Substitutions in a minibinder against a DUF2591 domain-containing protein

The target, a DUF2591 domain-containing protein from Enterobacterales: MDYSKLSDGEISVRLAYFLKPKYSATIHPNEKTGAQLSWNWFNTVQKTYFFPLRRAEDLFPVMKKYRIGVTPSGKTVWTATHESGISATHRNPLRAVAIVYLLLQESANA

The starting design, a helical minibinder of 66 residues: SEERRAELMRELDALLREVETSVSYSAKSRIADILVELGQGGLLSKEEQASEPIRRAPAIIAEDNQ

A model of the two together, with the target as the first chain:
Amino acid sequence: MDYSKLSDGEISVRLAYFLKPKYSATIHPNEKTGAQLSWNWFNTVQKTYFFPLRRAEDLFPVMKKYRIGVTPSGKTVWTATHESGISATHRNPLRAVAIVYLLLQESANA
Amino acid sequence: SEERRAELMRELDALLREVETSVSYSAKSRIADILVELGQGGLLSKEEQASEPIRRAPAIIAEDNQ
């Protein structure tokens, strides 16, 4: 999958599939760079949000668990890398980390 | 499991006290995760479902996006 063409919201929803598996996720209706998470709480539907490309605390556990590093690679860009050689570059370092993570999940499921 | 339930209930109680005195995205996010696990796992008794902390928690983590 070529993640470079997806919006931040689309990336966030794909992250939620793996990181928030007990929720259902859609692009957030008003903050379209993130995801809306929904779950059933008895007889009601409850909602919260998930902004992994804006809130580093949502991705740091992923970086630690999967050993994904990030380094500056130009004046305005960052490169995320994994020891397997998978890498991604983006102006937002959290998006670069997210793309590496998603590529790792594709590799594990291929 | 009963051990997992007790651990989650202790953590939930502590987080609910924390958000009484401060605004914390990470605390609210963790509260939601705990509620999902308790609810989907069937870990709450009828008495616990009716308890004030459990009834109040969804409103605490609710949000409107402007």
């Amino acid at each position: 999958m070529d993640y470079s063409k997806l919006s931040d919201g689309e990336i966030s929803v794909r992250l939620a599939y793996f990181l928030k598996p007990k929720y259902s996720a859609t692009i957030h209706p008003n903050e379209k760079t993130g995801a809306q998470l929904s779950w059933n709480w008895f007889n009601t539907v409850q909602k919260t949000y998930f902004f992994p490309l804006r809130r580093a605390e949502d991705l740091f556990p992923v970086m630690k668990k999967y050993r994904i590093g990030v380094t500056p690679s130009g004046k305005t860009v960052w490169t995320a890398t994994h020891e397997s050689g998978i890498s991604a570059t983006h102006r937002n370092p959290l998006r670069a980390v997210a793309i590496v993570y998603l590529l790792l999940q594709e590799s594990a499921n291929a | 499991s009963e051990e997992r339930r007790a651990e989650l209930m202790r953590e939930l109680d502590a987080l609910l006290r924390e958000v009484e005195t401060s605004v914390s995205y990470s605390a609210k996010s963790r509260i939601a995760d705990i509620l999902v696990e308790l609810g989907q796992g069937g870990l709450l008794s009828k008495e616990e479902q009716a308890s004030e902390p459990i009834r109040r928690a969804p409103a605490i983590i609710a949000e409107d996006n402007q």

Let's begin with the site. The target's strands present the aromatic side chains W39, W41 and Y49, its loops add K20, K22, Y23, F42 and R55, and a helical stretch supplies the acidic E57 and D58. The binder lays helix 2 across this surface, while helix 3, helix 4 and a loop gather around the target's W39, W41 and F42.

Every structure and binding effect here is computed, not measured. Substitutions are always in the binder, and each mutant is made from, and compared with, the best design so far, which we call the working design.

1. We start with E37Q/Q40L, and the predicted effect is strongly negative. Both positions are on helix 2, where E37 only grazes target K22 and Q40 hydrogen-bonds to that lysine's backbone. Leucine cannot make this bond, which may be the problem, but the mutant has no reliable bound structure and we cannot separate the two substitutions.

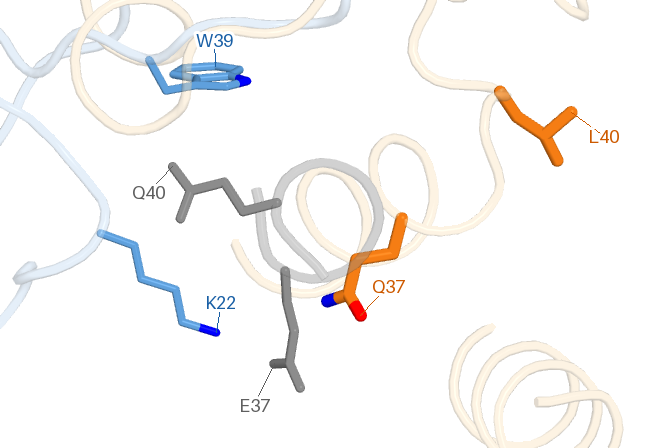
E37Q/Q40L overlaid on the earlier pose near target K22 and W39, with old side chains in gray, new ones in orange and target residues in blue. Only one of the repeated predictions is pictured each time, with dashes for its possible hydrogen bonds; the text follows the consensus of the predictions, so the two can differ.

2. L35F/L44F is expected to be a much weaker binder. L35 on helix 2 and L44 in the following loop both rest against target W41. Phenylalanine keeps them hydrophobic, yet the mutant cannot be placed on the target with confidence. Perhaps the space around the tryptophan cannot take a larger, stiffer side chain at one or both positions.

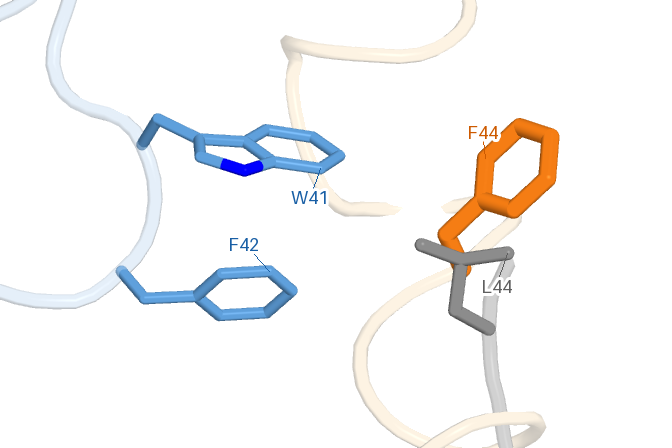
L44F overlaid on the earlier pose, beside target W41 and F42.

3. At the C-terminus, N65L/Q66I leaves predicted binding about the same. N65 only brushes target H28, whereas L65 packs against target H28 and F51. Position 66 goes from no lasting contact to a light touch on target N30. The added hydrophobic contact brings no evident benefit, so we stay with the starting design.

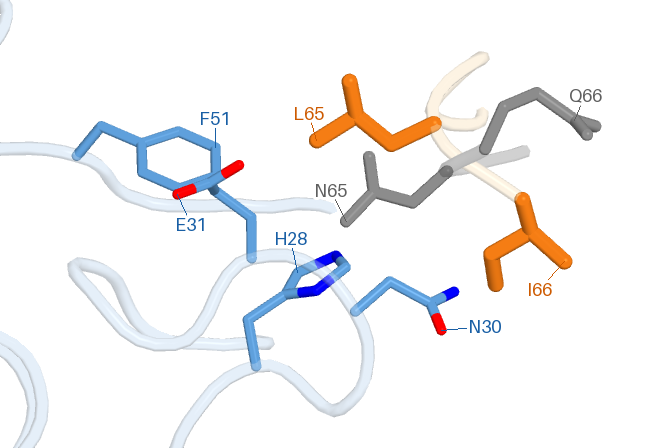
N65L/Q66I with target H28, N30, E31 and F51.

4. For E3A/D64Y, the predicted effect is positive. Position 3, on helix 1, has no steady partner before or after. On helix 4, D64 has none either, but Y64 reaches target E31, Y49 and F51. Elsewhere, binder L35 gains contact with target W39 as binder A32 loses it, and the backbone of binder I61 bonds to target T48. The new aromatic packing is a plausible cause, though it is not tested alone. Both substitutions enter the working design.

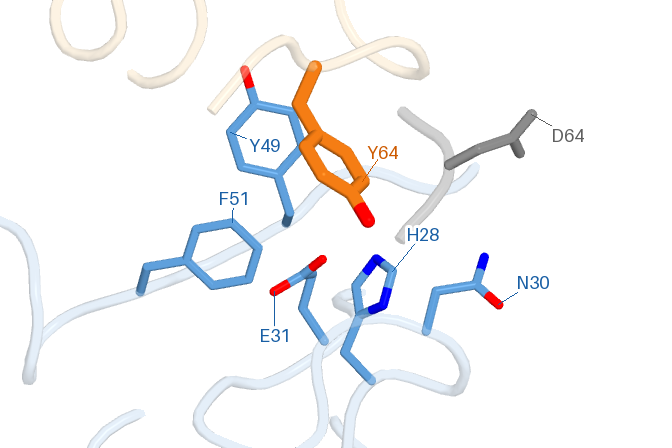
D64Y, with the old binder overlaid on the new pose, among target H28, N30, E31, Y49 and F51.

5. Back on helix 2, S29M/V36A has a large negative predicted effect. In the working design, S29 hydrogen-bonds to target K20, and V36 nestles among target K22, Y23 and W39. Methionine lacks the hydroxyl, and alanine fills less space than valine. Either loss could explain why no dependable complex emerges.

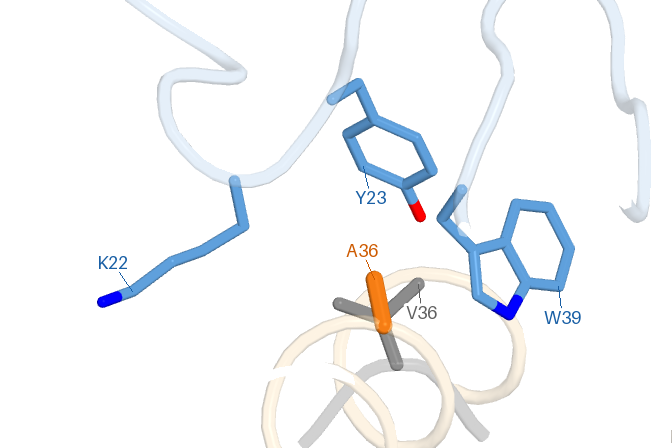
V36A with target K22, Y23 and W39.

6. With Y25L/L35W we expect a far weaker binder. Y25, on helix 2, lies against target Y49, R55, E57 and D58, and hydrogen-bonds to target D58 and the backbone of target F51. Leucine offers neither bond. Meanwhile, tryptophan may crowd the place where L35 meets target W39 and W41. The mutant's placement is uncertain, so both explanations are inferences.

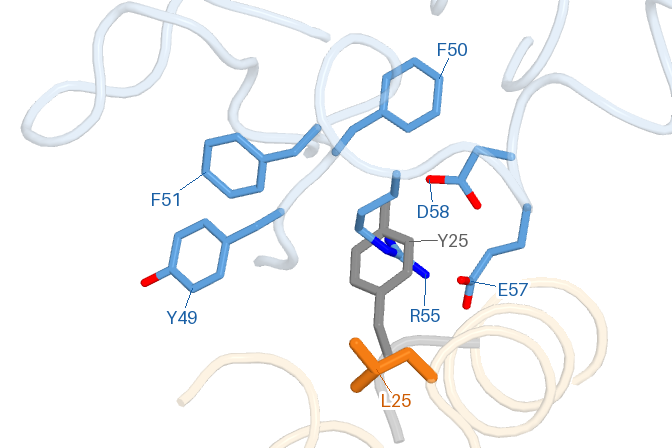
Y25L with target Y49, F51, R55, E57 and D58.

7. Now a single substitution, L35R, and its predicted effect is sharply negative. The leucine sits against target W39 and W41, and with arginine there is no convincing bound arrangement. Arginine can stack on tryptophan in other settings, but here a long, charged side chain probably disrupts a snug hydrophobic fit. This time we can assign the loss to position 35.

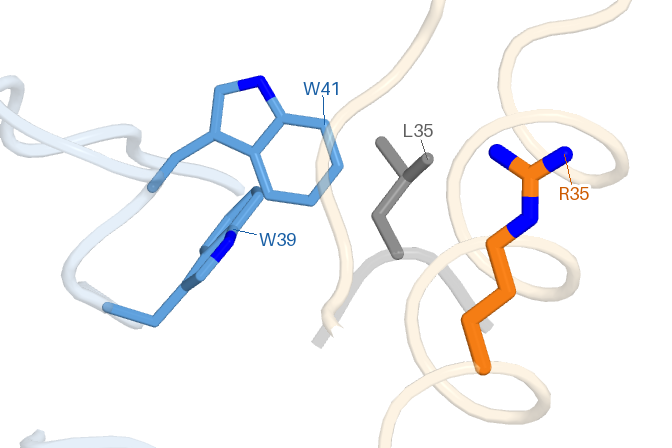
L35R overlaid on the earlier pose, next to target W39 and W41.

8. P58D, on helix 4, is predicted to be roughly neutral. Proline contacts target W41 and Q46; aspartate keeps the W41 contact and adds a hydrogen bond to it. Binder N65 also picks up target K47, but binder L44, I61 and Y64 each lose an interaction. The gains and losses appear to cancel, and the proline stays.

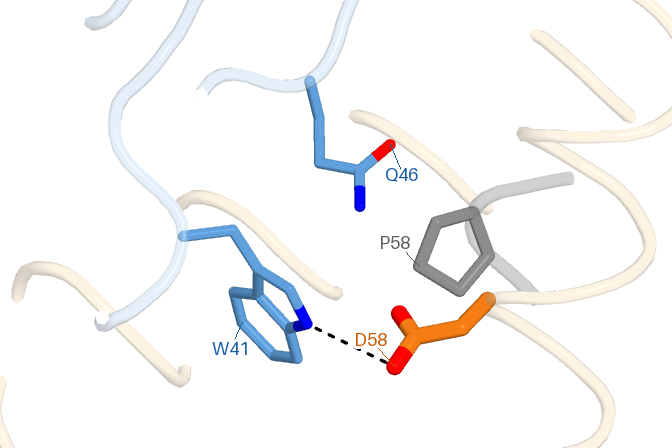
P58D with target W41 and Q46.

9. G41E makes no appreciable difference to predicted binding. This helix 2 glycine has no lasting contact, and glutamate only skims target K22. Opposite charges at an exposed edge often contribute little, which may be what we have here. The working design is unchanged.

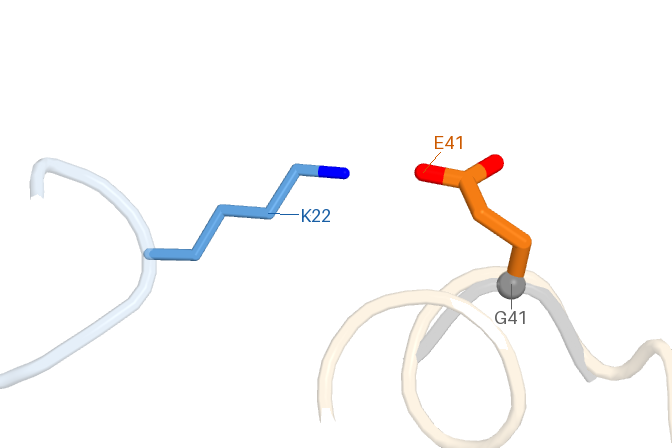
G41E beside target K22.

10. A32R is expected to bind much more weakly. A32, in the middle of helix 2, touches target T48 while its backbone hydrogen-bonds to target Y23. That close approach seems to leave room for a methyl group and little more. Arginine probably forces the surfaces apart, and the mutant yields no trustworthy complex.

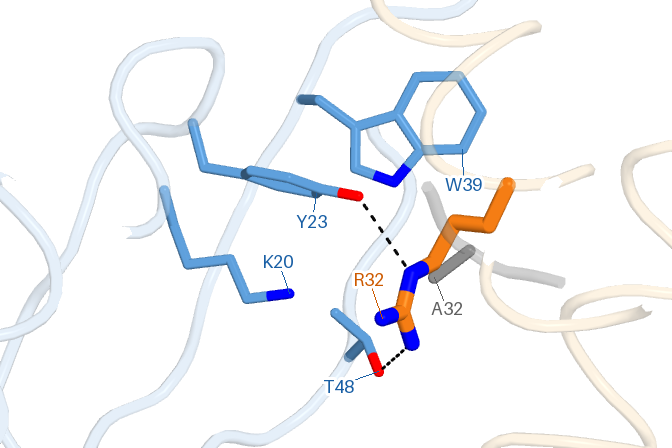
A32R with target K20, Y23, W39 and T48.

11. S22D/P58M is expected to be a stronger binder. Loop position 22 makes no steady contact in either form, and M58 meets the same target residues as proline, W41 and Q46. Binder N65 gains a bond to the backbone of target K47, while binder L44, I61 and Y64 each give up an interaction. Flexible methionine may fit the tryptophan better, but the contacts do not settle which substitution helps. We carry both forward.

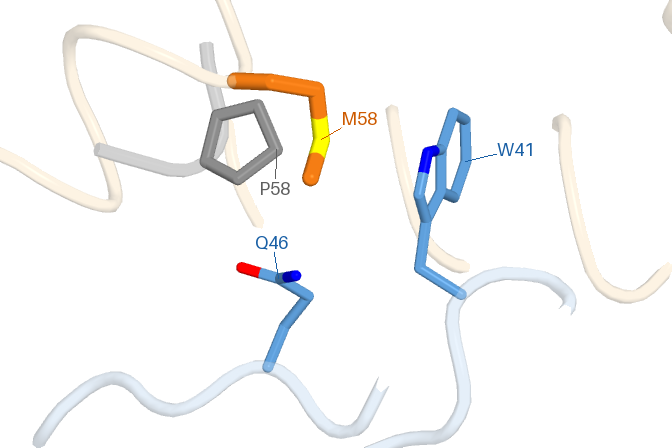
P58M with target W41 and Q46.

12. With A62E, the prediction hardly moves. Alanine at this helix 4 position has no regular partner, and glutamate makes only glancing contact with target Q46. The position seems peripheral enough to tolerate a charge without profiting from it, and we keep the alanine.

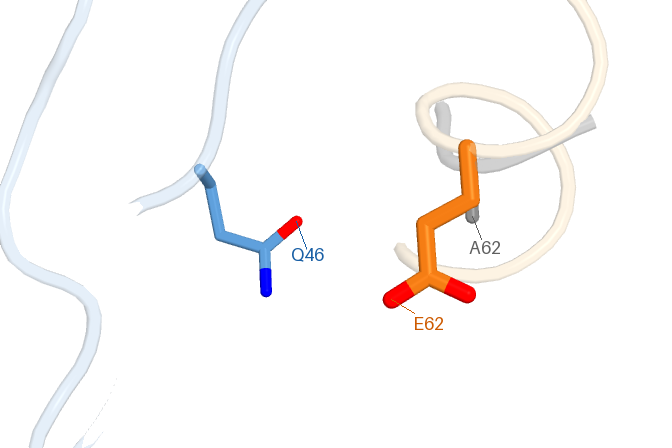
A62E beside target Q46.

13. The predicted effect of Y25K/V36W is strongly negative. Lysine removes the ring and hydroxyl with which Y25 engages the target around Y49 and D58, and it could bring a positive charge near target R55. Tryptophan is probably too large for valine's place among target K22, Y23 and W39. With no reliable structure and two changes at once, we cannot divide the blame.

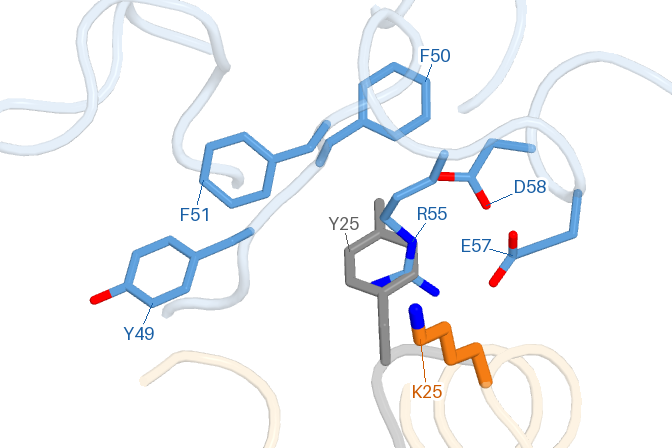
Y25K with target Y49, F51, R55, E57 and D58.

14. D33P/Q49L is expected to be a far weaker binder. D33 forms a salt bridge with target K20 and bonds to target Y23 through both side chain and backbone. Q49, on helix 3, leans on target F42. Proline removes the charge and may distort helix 2, making it the likelier culprit, although it is not tested alone and the mutant's binding mode is unresolved.

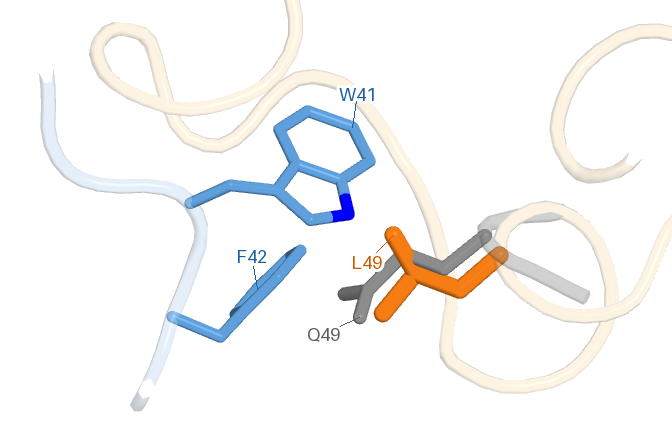
Q49L with target W41 and F42.

15. For Y25Q/Q49M, we get a large negative predicted effect. Here we can inspect the new contacts. Q25 retains only a faint touch on target R55, without tyrosine's packing or hydrogen bonds. M49 keeps target F42 and adds target W41, while binder L44 loses its hold on that tryptophan. The collapse of the interactions at position 25 looks like the main cost, though methionine may contribute.

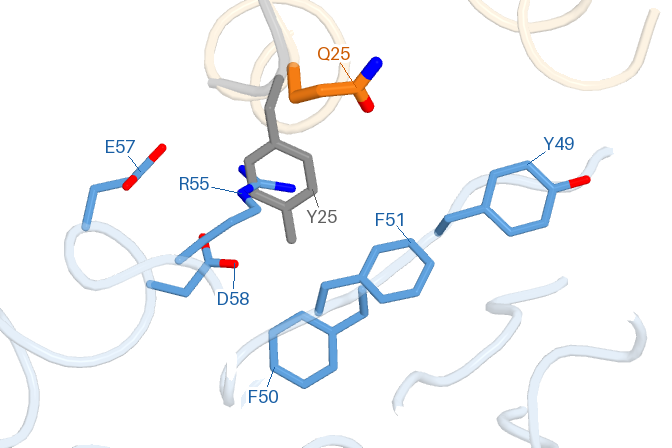
Y25Q with target Y49, F51, R55, E57 and D58.

16. K28V, on helix 2, has a positive predicted effect. Lysine packs against target Y49, and the shorter valine scarcely reaches it. But binder N65 now trades its bond to the target K47 backbone for bonds to target T48 and the Y49 backbone, and also packs against Y49. Removing the long lysine may let the binder's tail settle along this strand. V28 joins the working design.

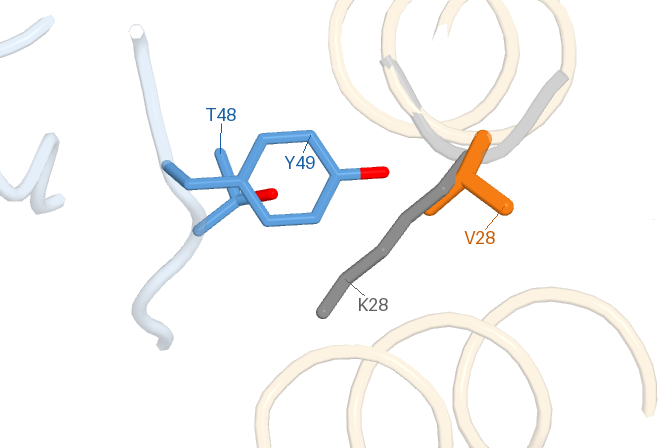
K28V with target T48 and Y49.

17. We expect L44Y to be a weaker binder. The loop leucine contacts target W41, whereas tyrosine finds no stable partner. A larger, more polar ring apparently cannot occupy leucine's place, which is consistent with the earlier double mutant containing L44F. We keep L44.

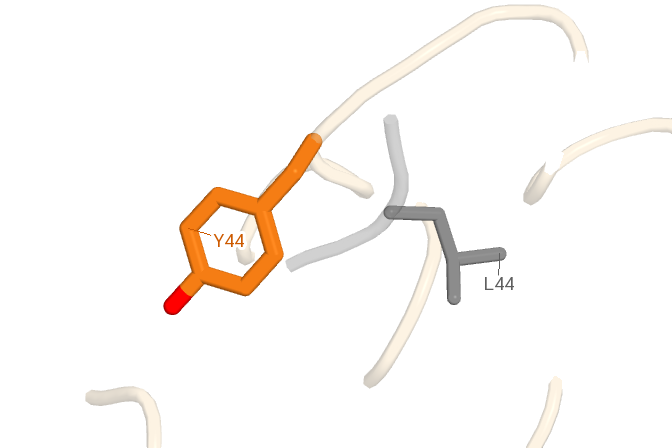
L44Y, with the old binder overlaid on the new pose and no target residue near enough to draw.

18. N65G is expected to bind more strongly. Asparagine packs against and hydrogen-bonds to target T48 and Y49; glycine uses its own backbone to bond to T48 and the Y49 backbone. Binder Y64 swaps its packing on target Y49 for a backbone hydrogen bond, the binder Q66 backbone bonds to target H28, and binder L35 gains contact with target W39. Glycine's small size and flexibility probably let the main chain draw close to the strand. We adopt it.

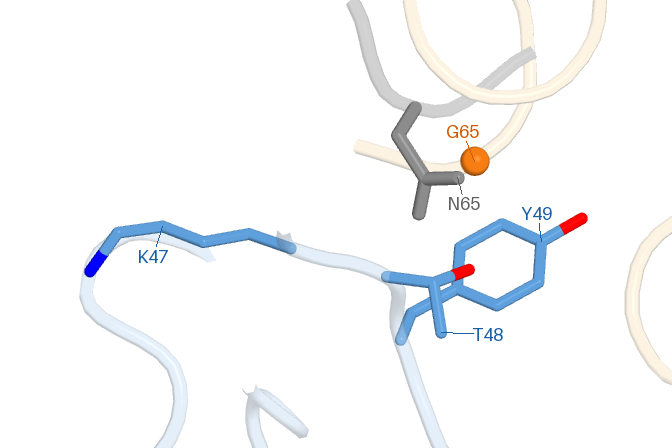
N65G with target K47, T48 and Y49.

19. For Y25H, the predicted effect is negative. Histidine keeps much of the packing and hydrogen-bonds to target Y49, R55 and D58, but it loses tyrosine's packing and backbone bond at target F51. The bonds from binder S26 to target E57 and from binder Y64 to target Y49 also disappear. The shorter ring seems only a partial substitute, so Y25 stays.

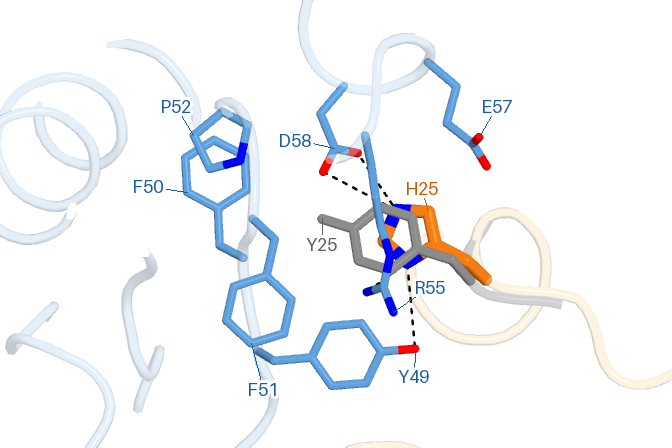
Y25H with target Y49, F51, R55, E57 and D58.

The best design overall is mutant 18, which carries E3A/S22D/K28V/P58M/D64Y/N65G. It is expected to be a much stronger binder than the starting design, and its interface is modelled with confidence.

Its sequence: SEARRAELMRELDALLREVETDVSYSAVSRIADILVELGQGGLLSKEEQASEPIRRAMAIIAEYGQ

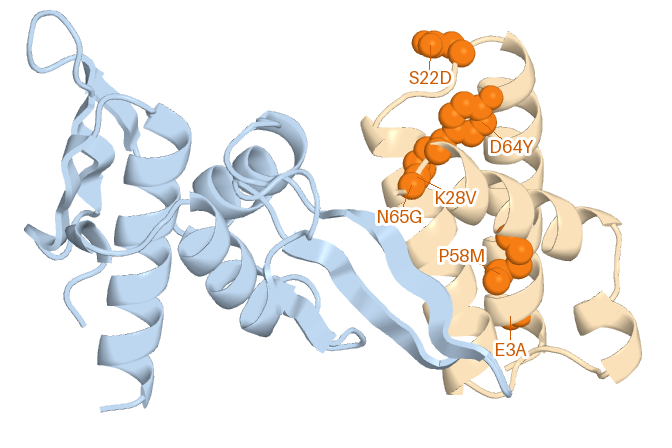
The whole final complex, with the target in pale blue, the binder in pale orange and side chains that differ from the start as orange spheres.

So what does this target want from a binder? The predictions favor a closely fitted helix 2. At position 25 they favor tyrosine, whose ring lies against target Y49 and R55 and whose hydroxyl reaches target D58 and the F51 backbone. They favor a small residue at 32 and medium aliphatic ones at 35 and 36, facing the target's Y23, W39 and W41. Binder S29, D33 and Q40 supply polar bonds to the target loop from K20 to Y23, although the evidence for these three, as for V36, comes only from paired substitutions.

Around target W41, the predictions favor nonaromatic hydrophobic side chains: leucine at 44 and, with less certainty, methionine at 58. Binder I54 and I61 complete the modelled packing on the two tryptophans but are untested. Along target T48 and Y49, the preference is for valine over lysine at 28 and for glycine at 65, apparently leaving room for backbone hydrogen bonds, with tyrosine at 64 a likely help.

The predictions argue against arginine at 32 or 35, tyrosine at 44 and replacing Y25. Less directly, they warn against bulky rings at 35 or 36 and proline within helix 2. Glutamates at the rim and a more hydrophobic tail bring no predicted gain.